# Fitting a minibinder to a MerR family helix

How can a small protein grip a surface where oily side chains lie among charged ones? Covering hydrocarbon is favorable in water, but burying a charge without a partner is costly. This is the problem posed by a largely helical site on the target, a MerR family transcriptional regulator from Salinisphaera.

Target sequence: MSDIHAPSLVCEHLPGDHTVSLGQLARACDMHAEWIIELVEHGVIEPAARHRGPQDVTVWYFSTTHLVRARRAARLHRDLAVNTPGLALALELMDEITTLRAELDATRERTPPASARD

The binder has 64 residues and meets the site with two helices.

Starting sequence: QEKEAIKALLEEFVRDLIELRRIAGRGSKAVRRKMRKLAIILRMFYDAGVIDRSDKEEIFARIA

The predicted pose of the binder on its target:
């Protein structure tokens, strides 16, 4: 029972690149930890995994990027009543939007306006 | 009705894709990759009932 001692969950003030635990992520999304596990299993988020101990205990570490993605997923789940596979599709779309914007910005930098005045 | 969030995301993607195609050209590998991904995503959203046929057709017409 005691296990993971979840102290308070004011994690959104963590500075920098601190690693977010599974429990902190679940609380930030107002969801149970099992739901976060489903996001991972369906590829919605892909945490860093570390193997601890001699036997096979895999421990997941989440970043603030995963937190943002999971909170978006929780909003979509609530708004659309979609199951986890549908959330995977919605988040894939969000990821494609992000990379498309990056590609667009990079392409604009390589294509300056005609030598202009100013 | 609650599908407006997905449609807004699709609109963002389509708008930026059209602009990328205008600047980089239809032959761009990046444009083709994103067009294929959009088609797959639209088909999956349609099959799941998140968007209907007219939504899918409207988006395809914008990127044709």
């Amino acid at each position: 029972m005691s296990d993971i001692h979840a102290p308070s969950l004011v994690c959104e003030h963590l500075p920098g690149d601190h690693t977010v635990s599974l429990g902190q992520l679940a609380r930030a999304c107002d969801m149970h930890a099992e739901w976060i596990i489903e996001l991972v299993e369906h590829g919605v988020i892909e945490p860093a995994a570390r193997h601890r101990g001699p036997q096979d205990v895999t421990v997941w570490y989440f970043s603030t990027t995963h937190l943002v993605r999971a909170r978006r997923a929780a909003r979509l789940h609530r708004d659309l009543a979609v199951n986890t596979p549908g959330l995977a599709l919605a988040l894939e779309l969000m990821d494609e939007i992000t990379t498309l914007r990056a590609e667009l910005d990079a392409t604009r930098e390589r294509t300056p306006p005609a030598s202009a005045r100013d | 009705q609650e599908k407006e969030a997905i449609k807004a995301l699709l609109e963002e993607f389509v708008r930026d894709l059209i602009e990328l195609r205008r600047i980089a050209g239809r032959g761009s590998k990046a444009v083709r990759r994103k067009m294929r991904k959009l088609a797959i995503i639209l088909r999956m959203f349609y099959d799941a009932g998140v968007i209907d046929r007219s939504d899918k057709e409207e988006i395809f017409a914008r990127i044709a």

Every structure and binding outcome here comes from computation, and none from measurement. Each trial mutates the working design, meaning the best so far, and is judged against it.

## Trial 1: p.Lys37Asn

Binder Lys37, on helix 2, forms a salt bridge with target Glu92 and rests against Glu96. Had the binder carried p.Lys37Asn, would it hold the target more firmly?

No, the predicted hold is less firm. Asn37 hydrogen-bonds to target Glu96, but a short, neutral amide apparently cannot replace the lost charge pair.

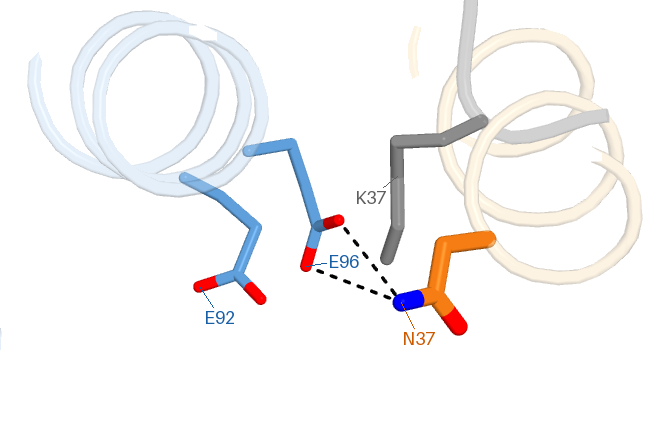
The p.Lys37Asn site, with the old side chain gray, the new one orange, and target Glu92 and Glu96 blue. These views use one predicted model apiece and draw its polar contacts as dashes; the text goes by what most predictions agree on, which may be fewer bonds.

## Trial 2: p.Arg15Gln + p.Glu19Ile

On binder helix 1, Arg15 lies near the like charge of target Arg101, while Glu19 touches target Leu104 and pairs with Arg108. True or false: p.Arg15Gln + p.Glu19Ile strengthens binding?

False; predicted binding gets far weaker. The binder cannot be placed reliably, so its new contacts are unknown. Losing the salt bridge may outweigh any relief from repulsion, though the two effects are not separated.

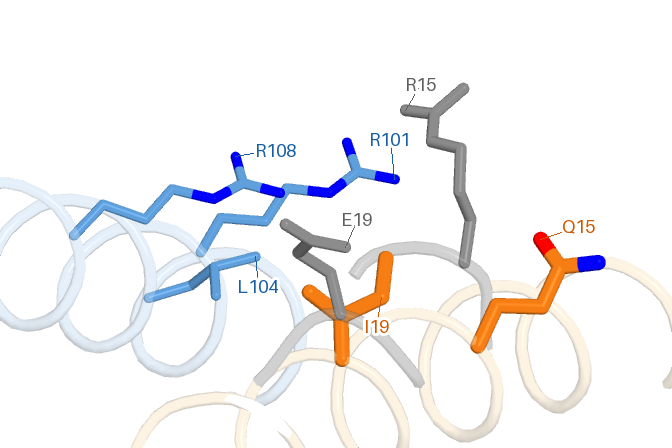
Mutations p.Arg15Gln + p.Glu19Ile with target Arg101, Leu104 and Arg108.

## Trial 3: p.Leu20Pro

Leu20, on binder helix 1, nestles among target Leu100, Glu103, Leu104 and Thr107. If p.Leu20Pro were made, would binding suffer?

Yes, it is predicted to suffer greatly, and no dependable arrangement emerges. Proline lacks the backbone hydrogen that a helix uses for bonding, so it probably distorts helix 1 while also removing leucine's packing.

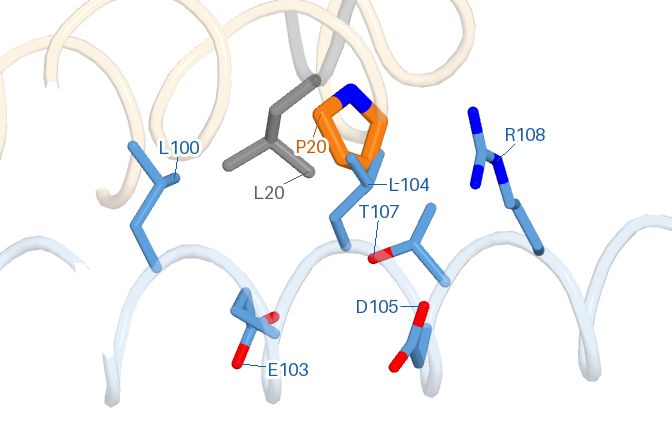
Variant p.Leu20Pro overlaid on the working design's pose, near target Leu100, Glu103, Leu104 and Thr107.

## Trial 4: p.Glu19Leu + p.Lys34Ile

Binder Glu19 meets target Leu104 and Arg108. Binder Lys34, on helix 2, pairs with target Glu96, hydrogen-bonds to Thr99 and leans on Leu100. Does p.Glu19Leu + p.Lys34Ile reduce binding?

Yes, it sharply reduces modelled binding and leaves the binder's position uncertain. Hydrocarbon side chains can supply neither the salt bridges nor the hydrogen bond, which plausibly explains the combined loss.

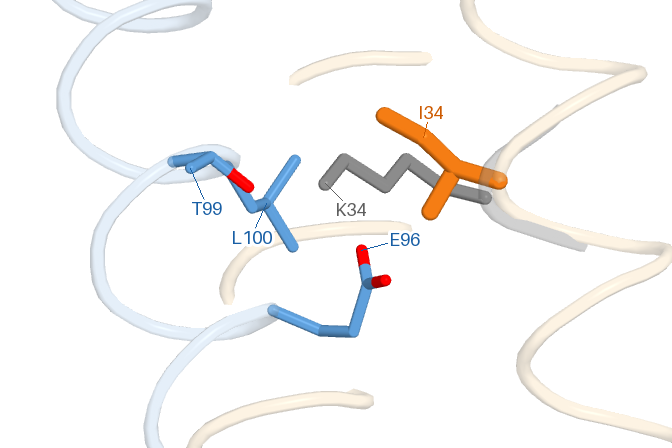
Mutation p.Lys34Ile overlaid on the working design's pose, with target Glu96, Thr99 and Leu100.

## Trial 5: p.Leu9Arg + p.Phe45Val

Leu9 on binder helix 1 covers target Leu93, Met94 and Ile97, and Phe45 on helix 2 covers target Leu89, Ala90 and Leu93. Would skipping p.Leu9Arg + p.Phe45Val mean missing a better binder?

No, computed binding declines steeply, with no trustworthy placement. One mutation brings charge to an oily patch and the other shrinks a side chain covering it. Either could be responsible.

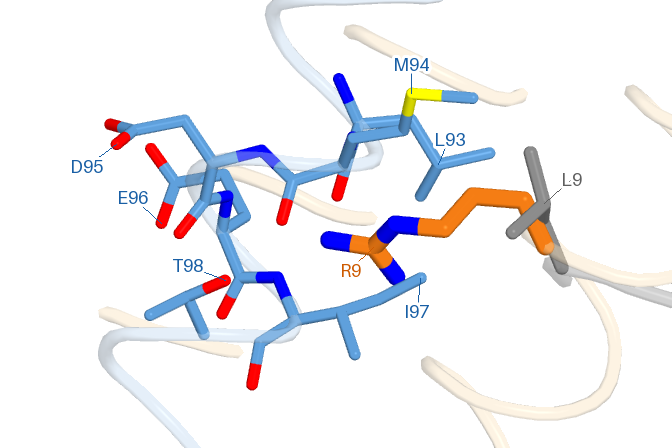
Mutation p.Leu9Arg overlaid on the working design's pose, near target Leu93, Met94 and Ile97.

## Trial 6: p.Ile41Tyr

Ile41, on binder helix 2, touches target Leu93. With p.Ile41Tyr, would the binder hold on more firmly?

No, it is predicted to hold about as firmly as before, and Ile41 stays. Tyr41 reaches target Glu96 as well as Leu93. The cost of partly burying its hydroxyl may offset the added packing.

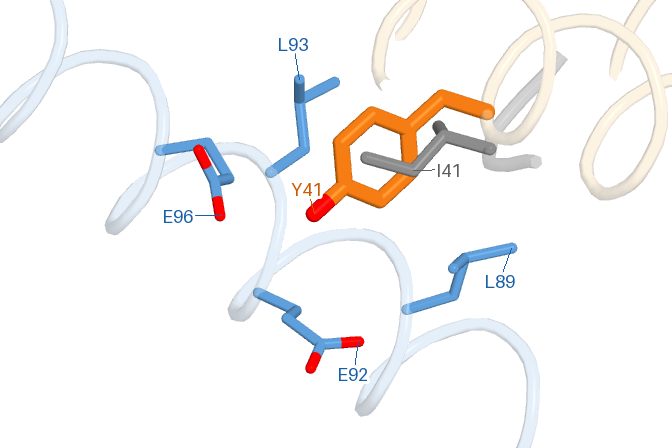
Mutation p.Ile41Tyr with target Leu89, Glu92, Leu93 and Glu96.

## Trial 7: p.Glu19Met

Binder Glu19 lies against target Leu104 and makes a salt bridge to Arg108. True or false: p.Glu19Met alone strengthens binding?

False; predicted binding weakens. Met19 keeps the leucine contact but loses the bridge, and gains elsewhere, including a bridge from binder Glu12 to target Arg101, do not compensate. The charge at position 19 seems to matter, consistent with both earlier pairs that remove it.

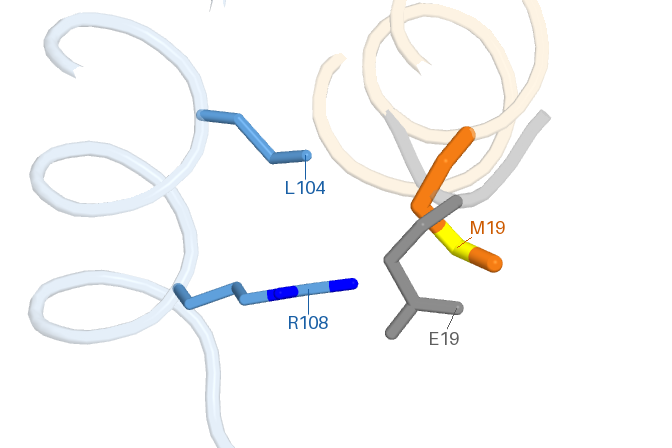
Mutation p.Glu19Met beside target Leu104 and Arg108.

## Trial 8: p.Leu9Met + p.Phe13Tyr

Binder Leu9 contacts target Leu93, Met94 and Ile97. One turn along, Phe13 contacts target Leu93, Glu96, Ile97 and Leu100. If p.Leu9Met + p.Phe13Tyr were made, would binding suffer?

No, it is expected to hold steady, and the working design is unchanged. Met9 keeps the same partners, while Tyr13 keeps all but target Leu93. Both roughly preserve size and character, which may explain the tolerance.

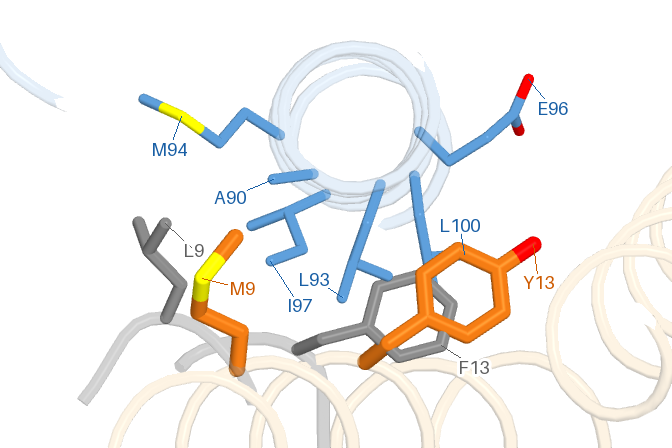
Mutations p.Leu9Met + p.Phe13Tyr with target Leu93, Met94, Glu96, Ile97 and Leu100.

## Trial 9: p.Leu20Val

Binder Leu20 fills the space between target Leu100, Glu103, Leu104 and Thr107. Does p.Leu20Val reduce binding?

Yes, the computed reduction is large, and the model is too uncertain to assign contacts. Valine is oily too, but it is shorter and less comfortable in a helix. As with proline, reach and helix stability are the likely problems.

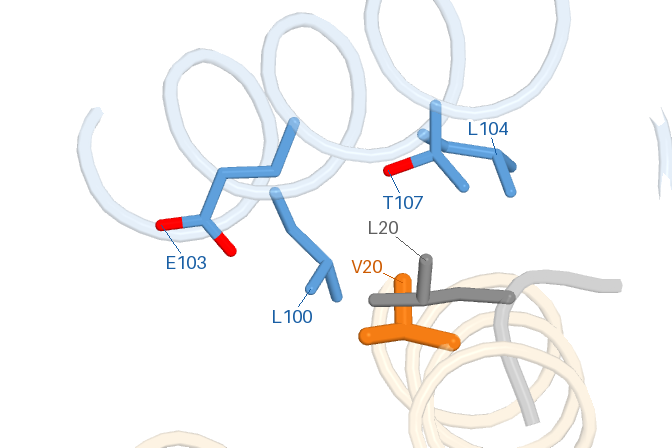
Mutation p.Leu20Val among target Leu100, Glu103, Leu104 and Thr107.

## Trial 10: p.Lys37Glu

Binder Lys37 pairs with target Glu92 and lies along Glu96. Would leaving out p.Lys37Glu mean missing a better binder?

No, predicted binding declines, and the binding geometry is unresolved. A glutamate here would probably be repelled by the target's acids. Together with the asparagine result, this suggests a preference for positive charge.

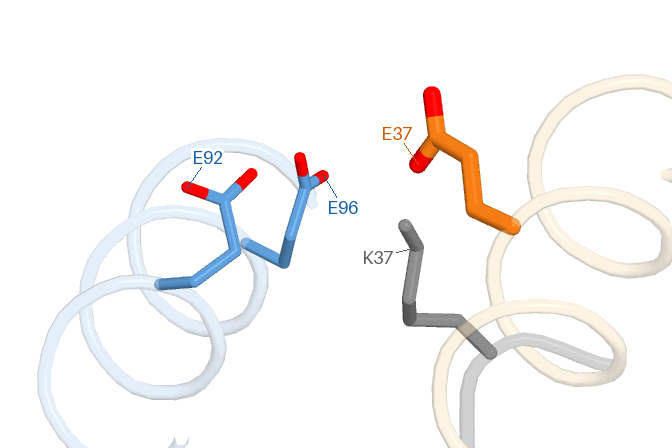
Mutation p.Lys37Glu beside target Glu92 and Glu96.

## Trial 11: p.Ile41Phe

Binder Ile41 rests on target Leu93. Had the binder carried p.Ile41Phe, would its grip be firmer?

Yes, the modelled grip is firmer, and p.Ile41Phe joins the working design. Phe41 spreads across target Glu92, Leu93 and Glu96, although binder Ile6 loses touch with target Leu80. The ring probably covers the leucine and the glutamates' hydrocarbon stems without having to accommodate tyrosine's hydroxyl.

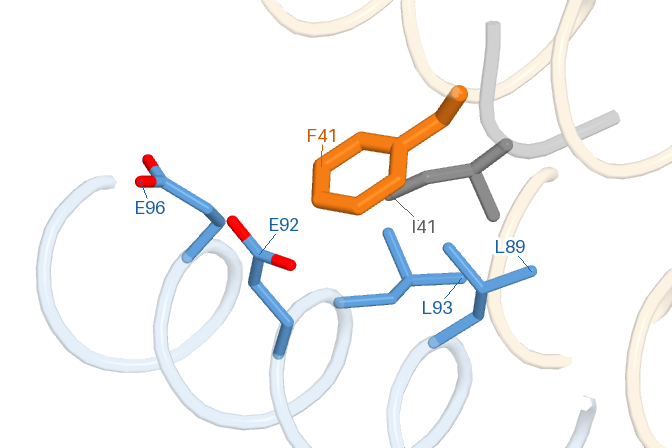
Mutation p.Ile41Phe with target Leu89, Glu92, Leu93 and Glu96.

## Trial 12: p.Ala5Phe

In the working design, Ala5 near the start of helix 1 touches target Leu80. True or false: p.Ala5Phe strengthens binding?

True, predicted binding improves, and the mutation is carried forward. Phe5 contacts both target Leu76 and Leu80, apparently burying oily surface beyond the reach of alanine's methyl group.

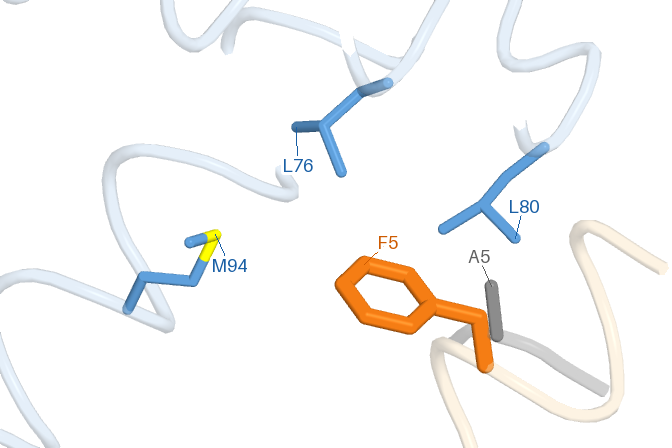
Mutation p.Ala5Phe with target Leu76, Leu80 and Met94.

## Trial 13: p.Ile6Lys + p.Leu17Ile

On binder helix 1, Ile6 now sits against target Ala90, and Leu17 just grazes target Leu100. If p.Ile6Lys + p.Leu17Ile were made, would binding suffer?

Yes, computed binding suffers badly. Lys6 only brushes target Gly86, Ile17 remains marginal, and binder Leu10 parts from target Leu93. Lost oily packing at position 6 is a plausible cause, but Ile17 could also disturb the binder's own fold.

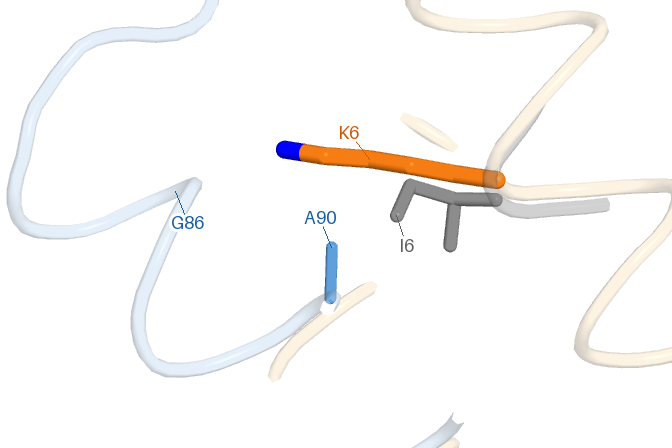
Mutation p.Ile6Lys near target Gly86 and Ala90.

## Trial 14: p.Phe13Leu

Binder Phe13 lies at the middle of the interface, against target Leu93, Glu96, Ile97 and Leu100. Does p.Phe13Leu reduce binding?

Yes, it reduces predicted binding. Leu13 no longer reaches target Leu93. Binder Glu2 also leaves target Val82, and binder Lys37 loses its current salt bridge to target Glu96. The tyrosine variant misses Leu93 with no net penalty, so a ring's shape may matter more than that contact.

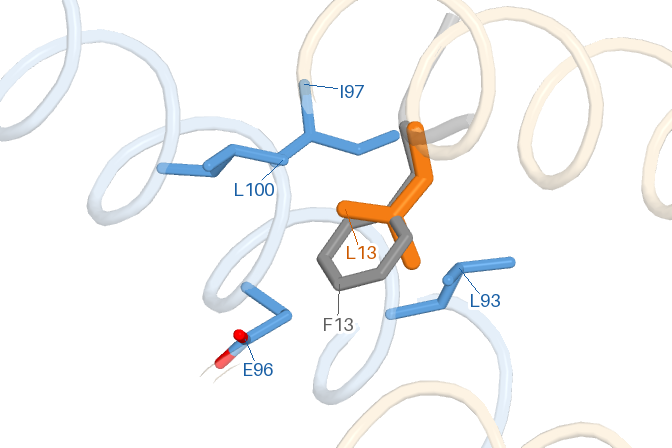
Mutation p.Phe13Leu among target Leu93, Glu96, Ile97 and Leu100.

## Trial 15: p.Phe13Trp

The ring of binder Phe13 is framed by target Leu93, Glu96, Ile97 and Leu100. Would passing over p.Phe13Trp mean missing a better binder?

No, modelled binding falls drastically, and no reliable complex emerges. There are no contacts to explain why, but tryptophan may be too bulky for a space that accepts a single ring.

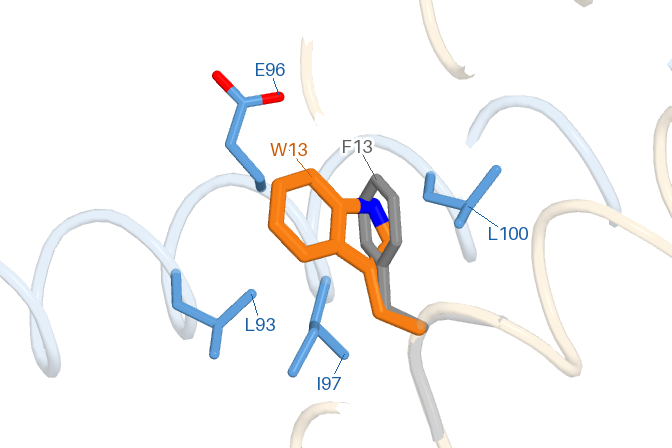
Variant p.Phe13Trp overlaid on the working design's pose, with target Leu93, Glu96, Ile97 and Leu100.

## Trial 16: p.Asp16Ala

Asp16, on binder helix 1, touches target Leu100 and Leu104 and forms a salt bridge with Arg101. With p.Asp16Ala, would the binder hold on more firmly?

No, the predicted hold is about the same, so Asp16 stays. Ala16 touches only target Leu100, while binder Glu12 settles against target Arg101. That neighbor may compensate, or the bridge may contribute little.

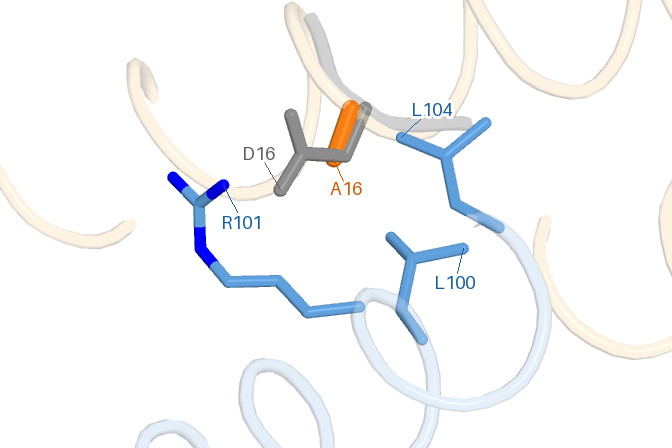
Mutation p.Asp16Ala with target Leu100, Arg101 and Leu104.

## Trial 17: p.Phe5Lys + p.Ile6Met

Binder Phe5 covers target Leu76 and Leu80, and binder Ile6 meets target Ala90. True or false: p.Phe5Lys + p.Ile6Met strengthens binding?

False; computed binding gets weaker. Lys5 keeps target Leu80 and hydrogen-bonds to the backbone of Asp79, but loses Leu76. Met6 touches target Leu80 and Ala90. Among other shifts, binder Leu10 leaves target Leu93. Losing the ring may outweigh the new contacts, though neither mutation is tested alone.

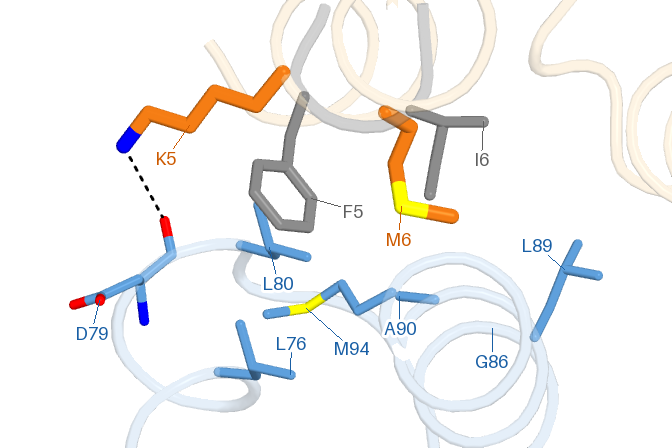
Mutations p.Phe5Lys + p.Ile6Met near target Leu76, Asp79, Leu80 and Ala90.

## Trial 18: p.Ile23Ser + p.Met44Phe

Ile23 on binder helix 1 contacts target Thr107 and Thr111, and Met44 on helix 2 contacts target Leu89. If p.Ile23Ser + p.Met44Phe were made, would binding suffer?

Yes, it is expected to suffer. Ser23 scarcely reaches target Thr107, while Phe44 meets target Gly86 and Leu89. Binder Phe5 loses both its leucine partners, and binder Glu2 moves from target Val82 toward Arg75 and the like-charged Asp79. Either mutation might shift how the binder sits.

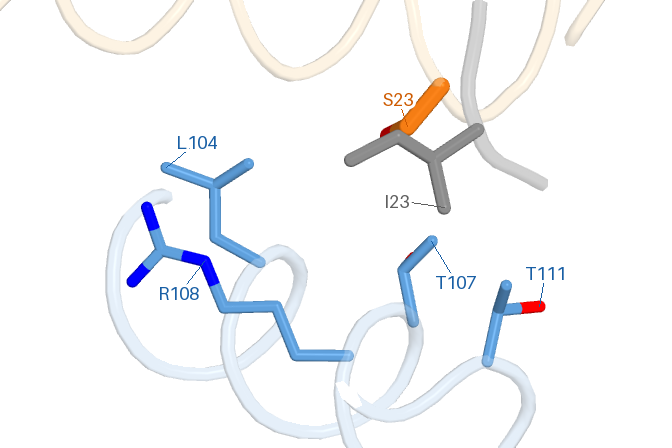
Mutation p.Ile23Ser with target Leu104, Thr107, Arg108 and Thr111.

## Trial 19: p.Glu2Ala + p.Ile6Leu

At the start of binder helix 1, Glu2 touches target Val82 and Ile6 touches target Ala90. Does p.Glu2Ala + p.Ile6Leu reduce binding?

No, it increases predicted binding, and both mutations are kept. Ala2 retains target Val82 and forms a hydrogen bond, backbone to backbone, with Leu80. Leu6 stays on target Ala90, now joined by binder Leu9, while binder Leu10 leaves target Leu93. Both new residues favor helices and may seat this end better against the target's loop, but the credit belongs to the pair.

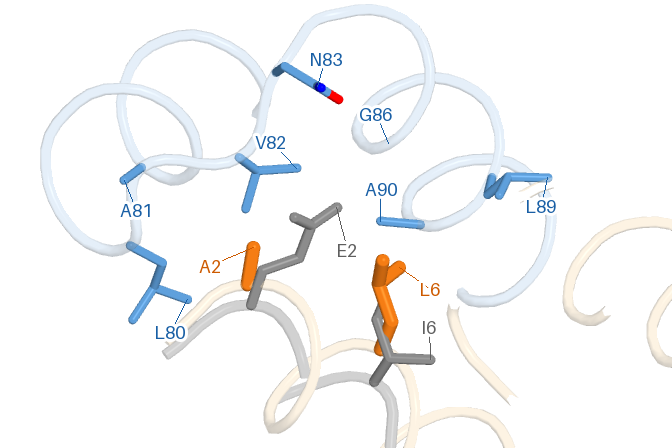
Mutations p.Glu2Ala + p.Ile6Leu near target Leu80, Val82 and Ala90.

## The design with p.Glu2Ala + p.Ala5Phe + p.Ile6Leu + p.Ile41Phe

The best design overall carries these four mutations. It is predicted to bind far better than the starting design, and its interface is modelled with confidence.

Final sequence: QAKEFLKALLEEFVRDLIELRRIAGRGSKAVRRKMRKLAIFLRMFYDAGVIDRSDKEEIFARIA

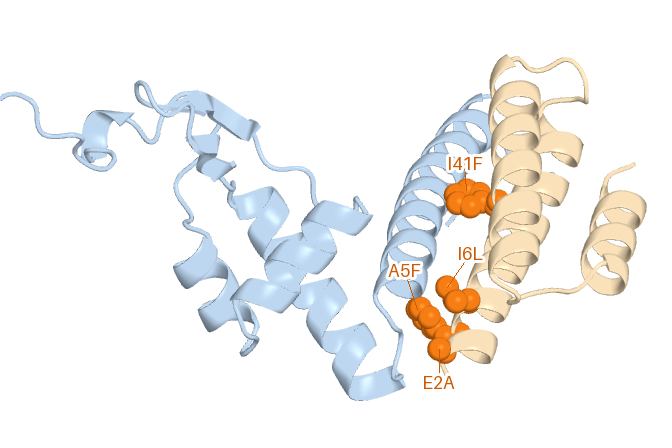
The whole final complex, with the target pale blue, the binder pale orange, and side chains that differ from the start as orange spheres.

## What this target wants from a binder

The predictions favor a closely fitted oily strip. On the binder, Leu9, Phe13 and Leu20 follow the target helix from Ala90 to Thr107. Position 13 appears to suit a single aromatic ring, and position 20 prefers leucine to valine or proline. Binder Ile23, Met44 and Phe45 extend the packing, although they are tested only in pairs.

The predicted gains lie toward one end of the site. They come from binder Phe41 over target Leu93 and its neighboring glutamates, binder Phe5 on target Leu76 and Leu80, and binder Ala2 with Leu6 near the target's loop.

Along the edges, the models favor complementary charges: binder Glu19 facing target Arg108, and Lys37, probably with Lys34, facing the target's Glu92 and Glu96 patch. The salt bridge from binder Asp16 seems dispensable. The predictions argue against trading those other charges for neutral or opposite ones, putting proline in helix 1, or crowding position 13 with tryptophan. On the less direct evidence of paired mutations, they also disfavor positive charge at binder positions 5, 6 and 9.